Recognition of CutA by an antibody Fv

An isoleucine on a loop near the tail of the divalent-cation tolerance protein CutA offers a binder two kinds of grip: a branched hydrocarbon side chain to bury and a backbone open to hydrogen bonds. Together with neighbouring helices, it forms the site recognised here by an antibody Fv. All structures and binding changes described are computed, and none has been checked by experiment.

The target, CutA from an unclassified member of the Elusimicrobiota: MKLGSESKHAVKPATYAAILVTCPTRAEAEALAEKMVEHHLAGCVNVVPGIRSIYRWEGKVEKNDEVLLIVKSRMRMLGELTEFVKENHKYSVPEVIAFSIRGGNNAYLNWIGANTQIVVEEREITLPDHPPTPPPAE

The starting binder: VH: QVQLVQSGAEVKKPGASVKVSCKASGYTFTDYSMHWVRQAPGQGLEWMGEIKPNSGKTNYNEKFKSRVTMTRDTSTSTVYMELSSLRSEDTAVYYCARAQVGLLLALWGQGTTVTVSS VL: DIQMTQSPSSLSASVGDRVTITCRASQGIDYKLAWYQQKPGKAPKLLIYSGGSSVTGVPSRFSGSGSGTDFTFTISSLQPEDIATYYCQQYKSTPATFGQGTKLEIK

Backbone model:
Amino acid sequence: MKLGSESKHAVKPATYAAILVTCPTRAEAEALAEKMVEHHLAGCVNVVPGIRSIYRWEGKVEKNDEVLLIVKSRMRMLGELTEFVKENHKYSVPEVIAFSIRGGNNAYLNWIGANTQIVVEEREITLPDHPPTPPPAE
Amino acid sequence: QVQLVQSGAEVKKPGASVKVSCKASGYTFTDYSMHWVRQAPGQGLEWMGEIKPNSGKTNYNEKFKSRVTMTRDTSTSTVYMELSSLRSEDTAVYYCARAQVGLLLALWGQGTTVTVSS
Amino acid sequence: DIQMTQSPSSLSASVGDRVTITCRASQGIDYKLAWYQQKPGKAPKLLIYSGGSSVTGVPSRFSGSGSGTDFTFTISSLQPEDIATYYCQQYKSTPATFGQGTKLEIK
Repeated sequence: MKLGSESKHAVKPATYAAILVTCPTRAEAEALAEKMVEHHLAGCVNVVPGIRSIYRWEGKVEKNDEVLLIVKSRMRMLGELTEFVKENHKYSVPEVIAFSIRGGNNAYLNWIGANTQIVVEEREITLPDHPPTPPPAE
Repeated sequence: QVQLVQSGAEVKKPGASVKVSCKASGYTFTDYSMHWVRQAPGQGLEWMGEIKPNSGKTNYNEKFKSRVTMTRDTSTSTVYMELSSLRSEDTAVYYCARAQVGLLLALWGQGTTVTVSS
Repeated sequence: DIQMTQSPSSLSASVGDRVTITCRASQGIDYKLAWYQQKPGKAPKLLIYSGGSSVTGVPSRFSGSGSGTDFTFTISSLQPEDIATYYCQQYKSTPATFGQGTKLEIK
């Protein structure tokens, strides 16, 4: 990867992102995930229970059971999503970190795009290259 | 259908108070913050503040903080904005607006005209 | 407070013209900029958010671009029904602030 006056390897920001959010309990994780989808902040959220977080806090190594959210959305929505999590999360400094999706199944990614577009009037969303229903989540 | 319906037009004298209501329907009232924005005749838009319906917590624009009170009634899915010590420059259309997230105002009420005249 | 400077204040153009309106924030707001259309006697209508994302159902001739402090709203081919006043709004921090508006008229 080259840096400097030519930033061609730092290409356009990816259109889509997978965003990691950690929650203390499954109930909180599911409630947050549902709101993200309802607010068109995410197209899909995977709720992954049973993670073990090990970190240094106040001079000690702490270990906690937590739940991981894998949030699929537009990279452009990261700011809004981060603020949403801060407003709705028990932790004062919640984990919200993003990974660029460099590519994948275009029909699925376009479906994520359609479901992260704000809708002011309720109506069925139809896009040229998107399937009408999402693939099974699990 | 998702909508915000505001109370009717008001005519007030200087020094009085006005209380405008905004009734929400078609969505979970407590999931979205509600905001108030006003527009004086021929002028631009001015954000007055917000209320979070689940907690009742408010955040006011400093310009209005001493005169504005926002409240809500979760049993009727209604928010209220009260502005006291009215002056002629408070003559405006007052809008409620639901934020999609943060300060992004996606759904607007029809507006309430408040006229302050002696 | 973050000041929003919108330009021009008014604009007259012909049907079919490309129309461009600019909005400048007094400090960085990332992508947190919205564009509203307001027709006389009506509430503002959100068209564009996140600097350039369209609300569902908004005609494709409306677009937005920019980030940081400099933002542009474009109507690619002006239609008679686009007569309105257009506002930008930053939604990064309280108080939310709007540009002064651009009144768009058809020649």

Numbering is sequential along each chain, and binder residues are labelled heavy or light. The isoleucine is target Ile118. At the start, light Tyr49 and CDR-L2 lie along its loop, while CDR-H3 reaches target His39, Leu41, Glu80 and Phe84. Each candidate is made from the running best and compared with it.

The first candidate, heavy N54D in CDR-H2, is predicted to be neutral. Neither asparagine nor aspartate holds a steady contact with CutA, so the added charge apparently has nothing to act on. The swap is not kept.

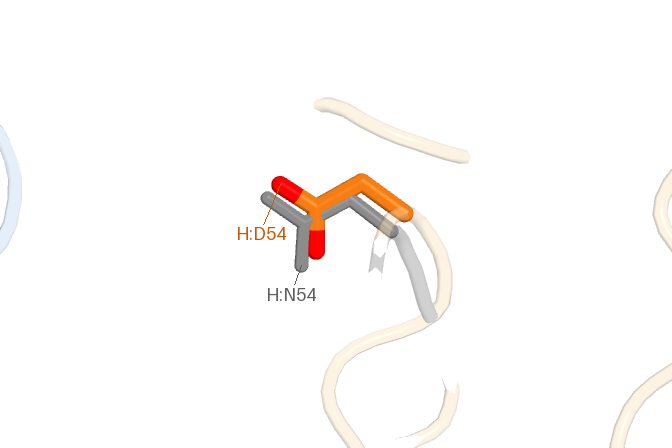
Heavy N54D, with no target residue near enough to draw; close-ups show old side chains in gray, new ones in orange and target residues in blue. Only one of the repeated predictions is pictured each time, with dashes for its possible hydrogen bonds; some don't hold up in repeat predictions, and the text doesn't count them.

Heavy V101D/G102D with light Y91H brings a large predicted loss and is discarded. In CDR-H3, heavy Val101 had rested against target Leu41, Glu80 and Phe84, with heavy Gly102 grazing target Glu87. Light Tyr91, in CDR-L3, had hydrogen-bonded to target Glu80. The candidate cannot be placed reliably, so its contacts are unknown. Aspartates seem ill suited to a greasy patch edged with glutamates, but the histidine may share the blame.

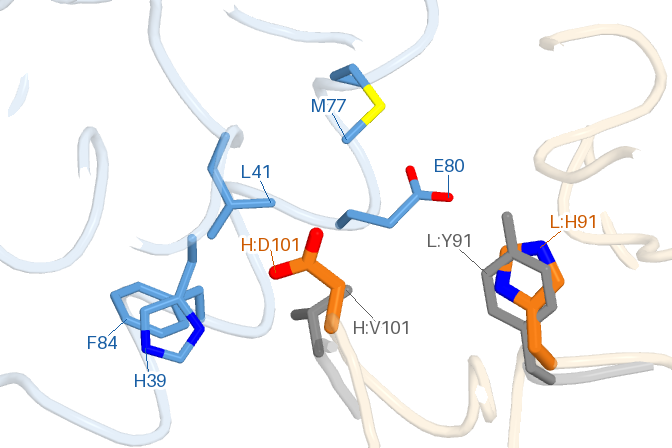
Heavy V101D and light Y91H, overlaid on the earlier pose, with target His39, Leu41, Met77, Glu80 and Phe84.

With heavy V101M alone, the modelled interaction gets weaker, and valine stays. No dependable binding arrangement emerges. Methionine is also hydrophobic, which suggests that shape matters: the space beside target Leu41 and Phe84 may accept a compact, branched group more readily than a long, flexible one.

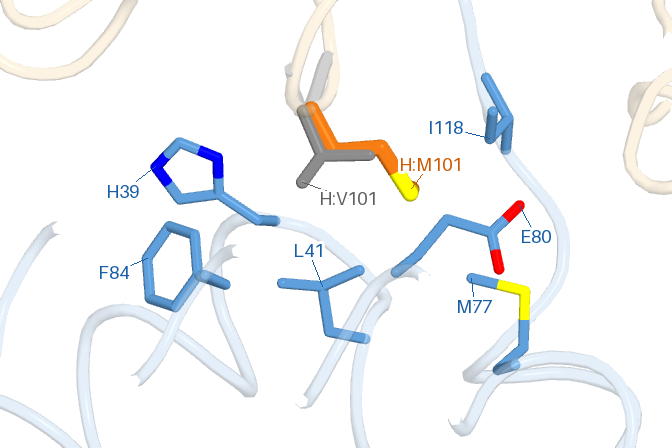
Heavy V101M, overlaid on the earlier pose, with target His39, Leu41, Glu80, Phe84 and neighbours.

Light G52R/T56S/Y91W is much less likely to bind, by the model, and is set aside. Its placement is uncertain, leaving only the old contacts as a guide. In CDR-L2, light Gly52 had lain just within reach of target Arg76, where another arginine could be repelled, and light Thr56 had bonded to the backbone of target Ile118. Tryptophan at light 91 lacks the hydroxyl that tyrosine offered target Glu80. These possible costs cannot be separated.

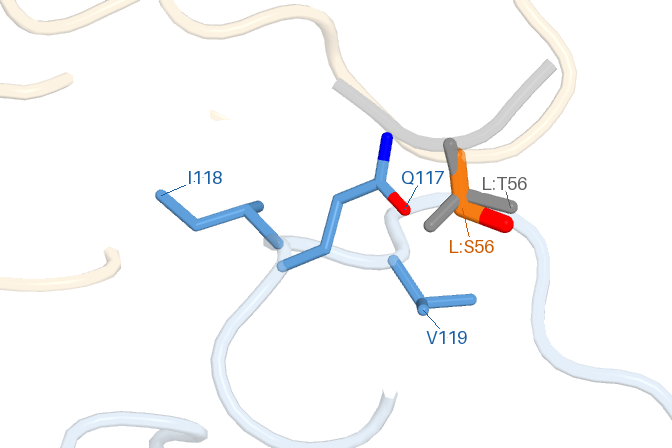
Light T56S with target Gln117, Ile118 and Val119.

Under heavy G102K/L104F with light Y49S, the modelled interface deteriorates sharply, and the running best stands. The two CDR-H3 residues had only brushed target Glu87 and Ile118. Light Tyr49, although a framework residue, had leaned on target Met77 and Ile118 and hydrogen-bonded to the backbone at target Thr116 and Ile118. Serine is probably too short for that work, though without a trustworthy structure the heavy swaps remain suspects too.

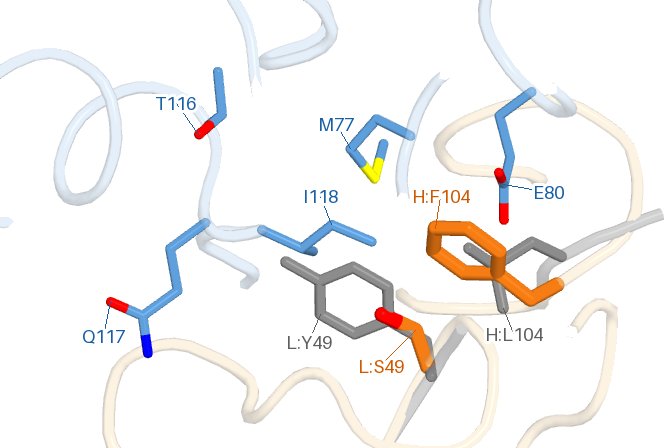
Light Y49S and heavy L104F, overlaid on the earlier pose, with target Met77, Glu80 and Thr116 to Ile118.

Light Y49V by itself is predicted to be strongly deleterious and is dropped. The model again finds no convincing fit. Valine is hydrophobic but has neither the broad ring nor the distant hydroxyl. The likely lesson, consistent with the serine candidate, is that this position must both cover target Ile118 and reach the loop's backbone.

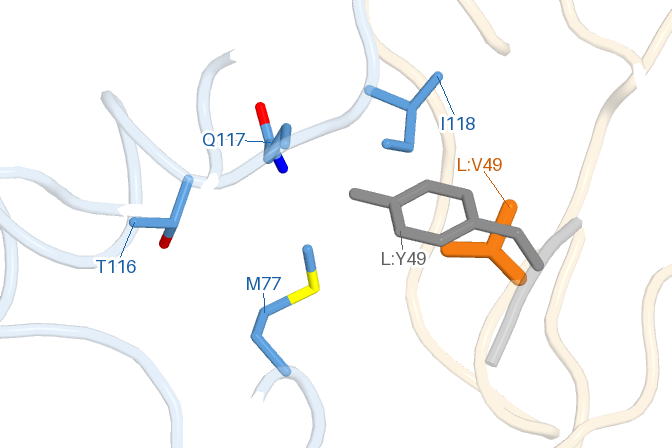
Light Y49V with target Met77, Thr116, Gln117 and Ile118.

Light K32Q, in CDR-L1, yields a predicted gain and becomes the running best. Glutamine sits against target Gly79 just as lysine did, but the Fv shifts. Heavy Asp31 gains a backbone hydrogen bond to target His39 as heavy Gln100 loses one, and light Lys42 forms a salt bridge with target Glu124. Removing a positive charge near the helix bearing target Arg76 may ease the fit, although the local contact alone does not explain the result.

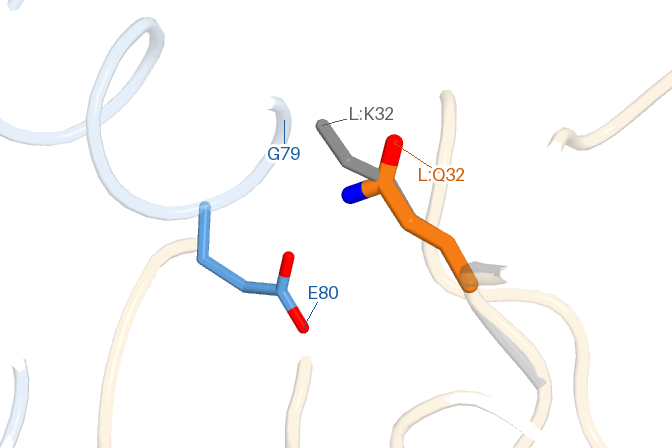
Light K32Q, with the old binder overlaid on the new pose, beside target Gly79 and Glu80.

For heavy D31E with light S53D/Y91L, the predicted loss is large, and none of the swaps is retained. Heavy Glu31, in CDR-H1, preserves the backbone bond to target His39, and light Asp53, in CDR-L2, gains a salt bridge to target Arg74. Light Leu91, however, cannot hydrogen-bond to target Glu80 and hardly reaches it. As the Fv moves, light Ser50 also loses a bond to that glutamate, and the light Lys42 salt bridge breaks. Leaving target Glu80 without these partners plausibly costs more than the new ion pair returns.

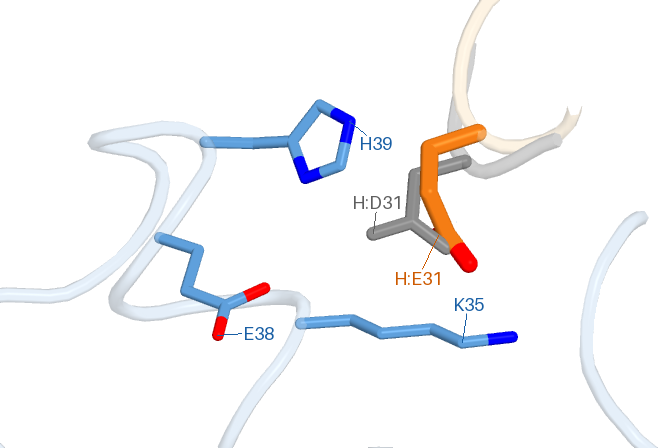
Heavy D31E with target Lys35, Glu38 and His39.

The modelled interaction gets far weaker with heavy D31Y/Y32V and light V55S, so this candidate is also left behind. Both CDR-H1 residues had engaged target His39, and light Val55, in CDR-L2, had touched target Val120. The new contacts cannot be read with any assurance. Shrinking a ring and making a nonpolar contact polar could loosen both sides of the site together.

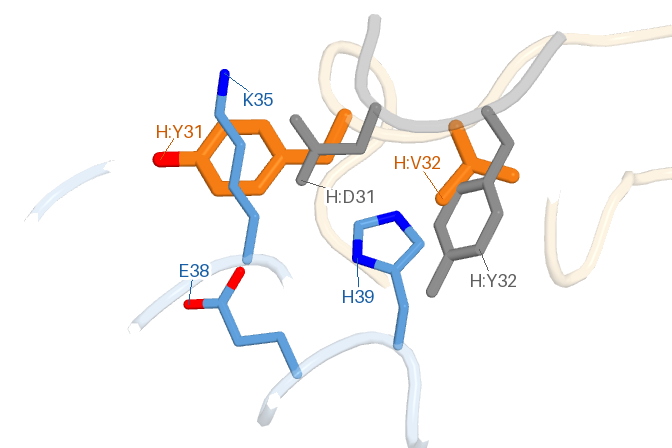
Heavy D31Y/Y32V with target Lys35, Glu38 and His39.

With heavy D31E/Q100Y/L104P, the modelled interface improves, and all three swaps are carried forward. Heavy Tyr100, in CDR-H3, gives up glutamine's hydrogen bond to the target His39 backbone and its contact with target Ile118, spreading instead across target His39, Leu41 and Phe84. Heavy Pro104 settles against target Ile118, which leucine had only skimmed. Heavy Glu31 reaches target Lys35 for a salt bridge and bonds to target His39, though it remains near the like charge of target Glu38.

The binder also reseats itself: heavy Leu103 takes over target Leu41 and Glu80 from heavy Val101, which now meets target Glu87. Fuller coverage of the hydrophobic patch is a reasonable explanation, but no single swap can be credited.

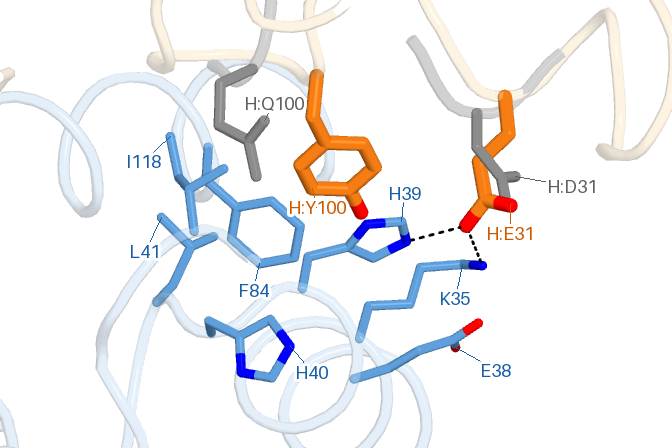
Heavy Q100Y and D31E with target Lys35, Glu38, His39, Leu41, Phe84 and neighbours.

Light T56L leaves predicted binding about the same and is not adopted. Leucine loses threonine's side-chain bond to target Ile118 and its contact with target Gln117, while light Val55 slips off target Val120. The backbone-to-backbone bond with target Ile118 survives, as does contact with target Val119. The main chain therefore seems to matter more here than the hydroxyl.

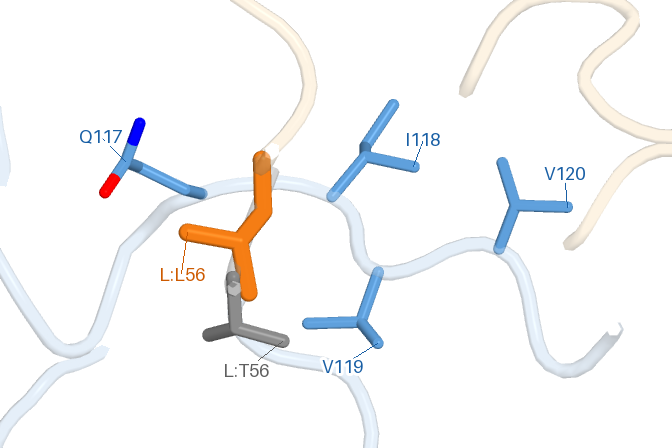
Light T56L with target Gln117 to Val120.

Light G51Q, in CDR-L2, is likewise predicted to be neutral, and glycine remains. Either residue makes only glancing contact with target Arg76. Light Ser53 gains a hydrogen bond to that arginine while light Ser50 stops pressing against it, changes that may roughly cancel.

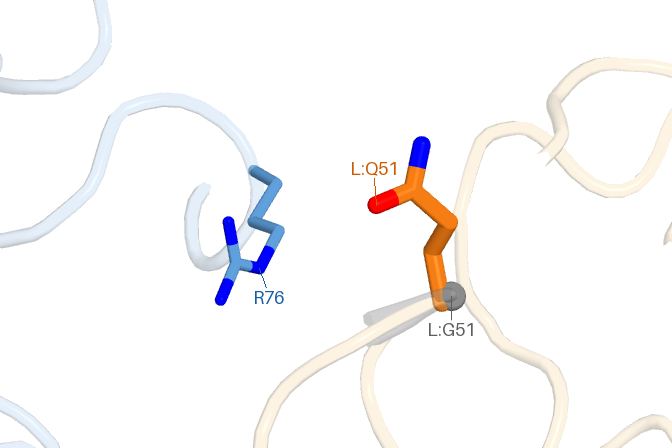
Light G51Q with target Arg76.

Light Y31L/G51M/S54E is predicted to be severely deleterious and goes no further. Light Tyr31, in CDR-L1, had lain against target Arg76, and light Ser54, in CDR-L2, had made a backbone hydrogen bond with target Gln117. The candidate has no well-defined position on CutA. Since light 51 tolerated glutamine, suspicion falls more on the lost ring or the added charge, without clearing methionine.

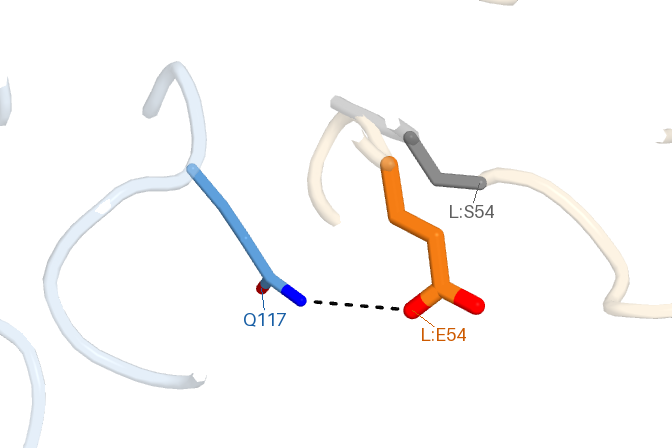
Light S54E with target Gln117.

Light S53T is more likely to bind, by the model, and is kept. Serine had been at the fringe of target Arg74 and Arg76, whereas threonine rests against Arg74, on a strand. Its extra methyl group probably fills a small gap while preserving the hydroxyl. The gain comes despite light Tyr49 losing contact with target Met77.

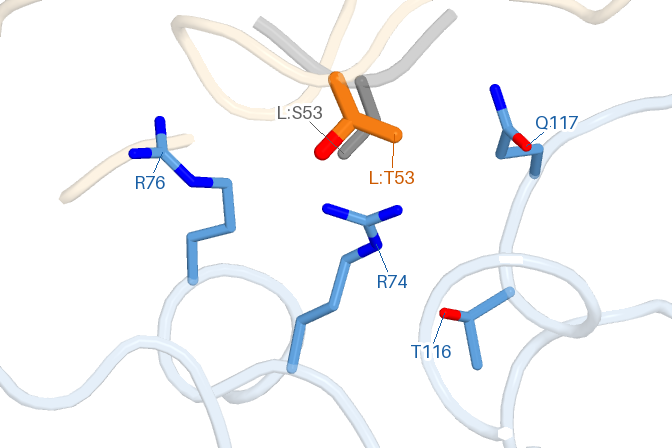
Light S53T with target Arg74, Arg76, Thr116 and Gln117.

This candidate is the best overall, combining heavy D31E/Q100Y/L104P with light K32Q/S53T. Its interface is modelled with confidence and represents a large predicted gain over the start.

The final binder: VH: QVQLVQSGAEVKKPGASVKVSCKASGYTFTEYSMHWVRQAPGQGLEWMGEIKPNSGKTNYNEKFKSRVTMTRDTSTSTVYMELSSLRSEDTAVYYCARAYVGLPLALWGQGTTVTVSS VL: DIQMTQSPSSLSASVGDRVTITCRASQGIDYQLAWYQQKPGKAPKLLIYSGGTSVTGVPSRFSGSGSGTDFTFTISSLQPEDIATYYCQQYKSTPATFGQGTKLEIK

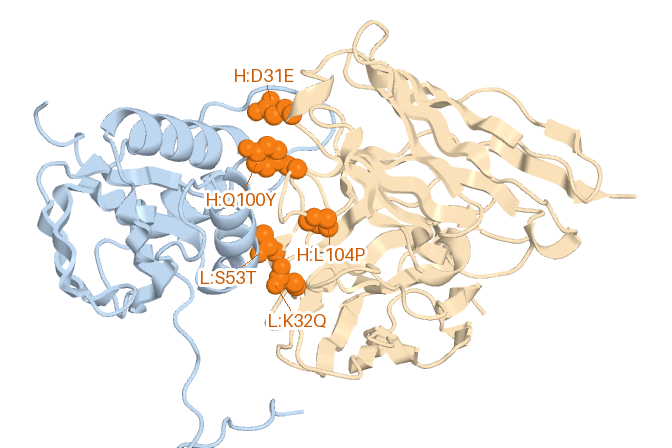
The final complex, with the target in pale blue, the binder in pale orange and side chains that differ from the start as orange spheres.

The predictions favor a binder that surrounds target Ile118 with nonpolar groups while satisfying its backbone. Tyrosine at light 49 does both, supported by light Val55, the main chain of light 56, and heavy Leu103, Pro104 and Ala106. Over target His39, Leu41 and Phe84, the best model places an aromatic ring at heavy 100 and a compact valine at heavy 101, flanked by heavy Glu31 and Tyr32. It gives target Glu80 hydrogen-bond partners in light Tyr91 and Ser50, and target Arg76 the ring of light Tyr31. Neutral glutamine is favored over lysine at light 32, and threonine over serine at light 53.

The clearest predicted liabilities are a small side chain at light 49 and methionine at heavy 101. Acidic residues in CDR-H3 and replacements for light Tyr91 also look unfavorable, though they appear only alongside other swaps. The swaps tried alone at heavy 54, light 51 and light 56 offer no predicted advantage.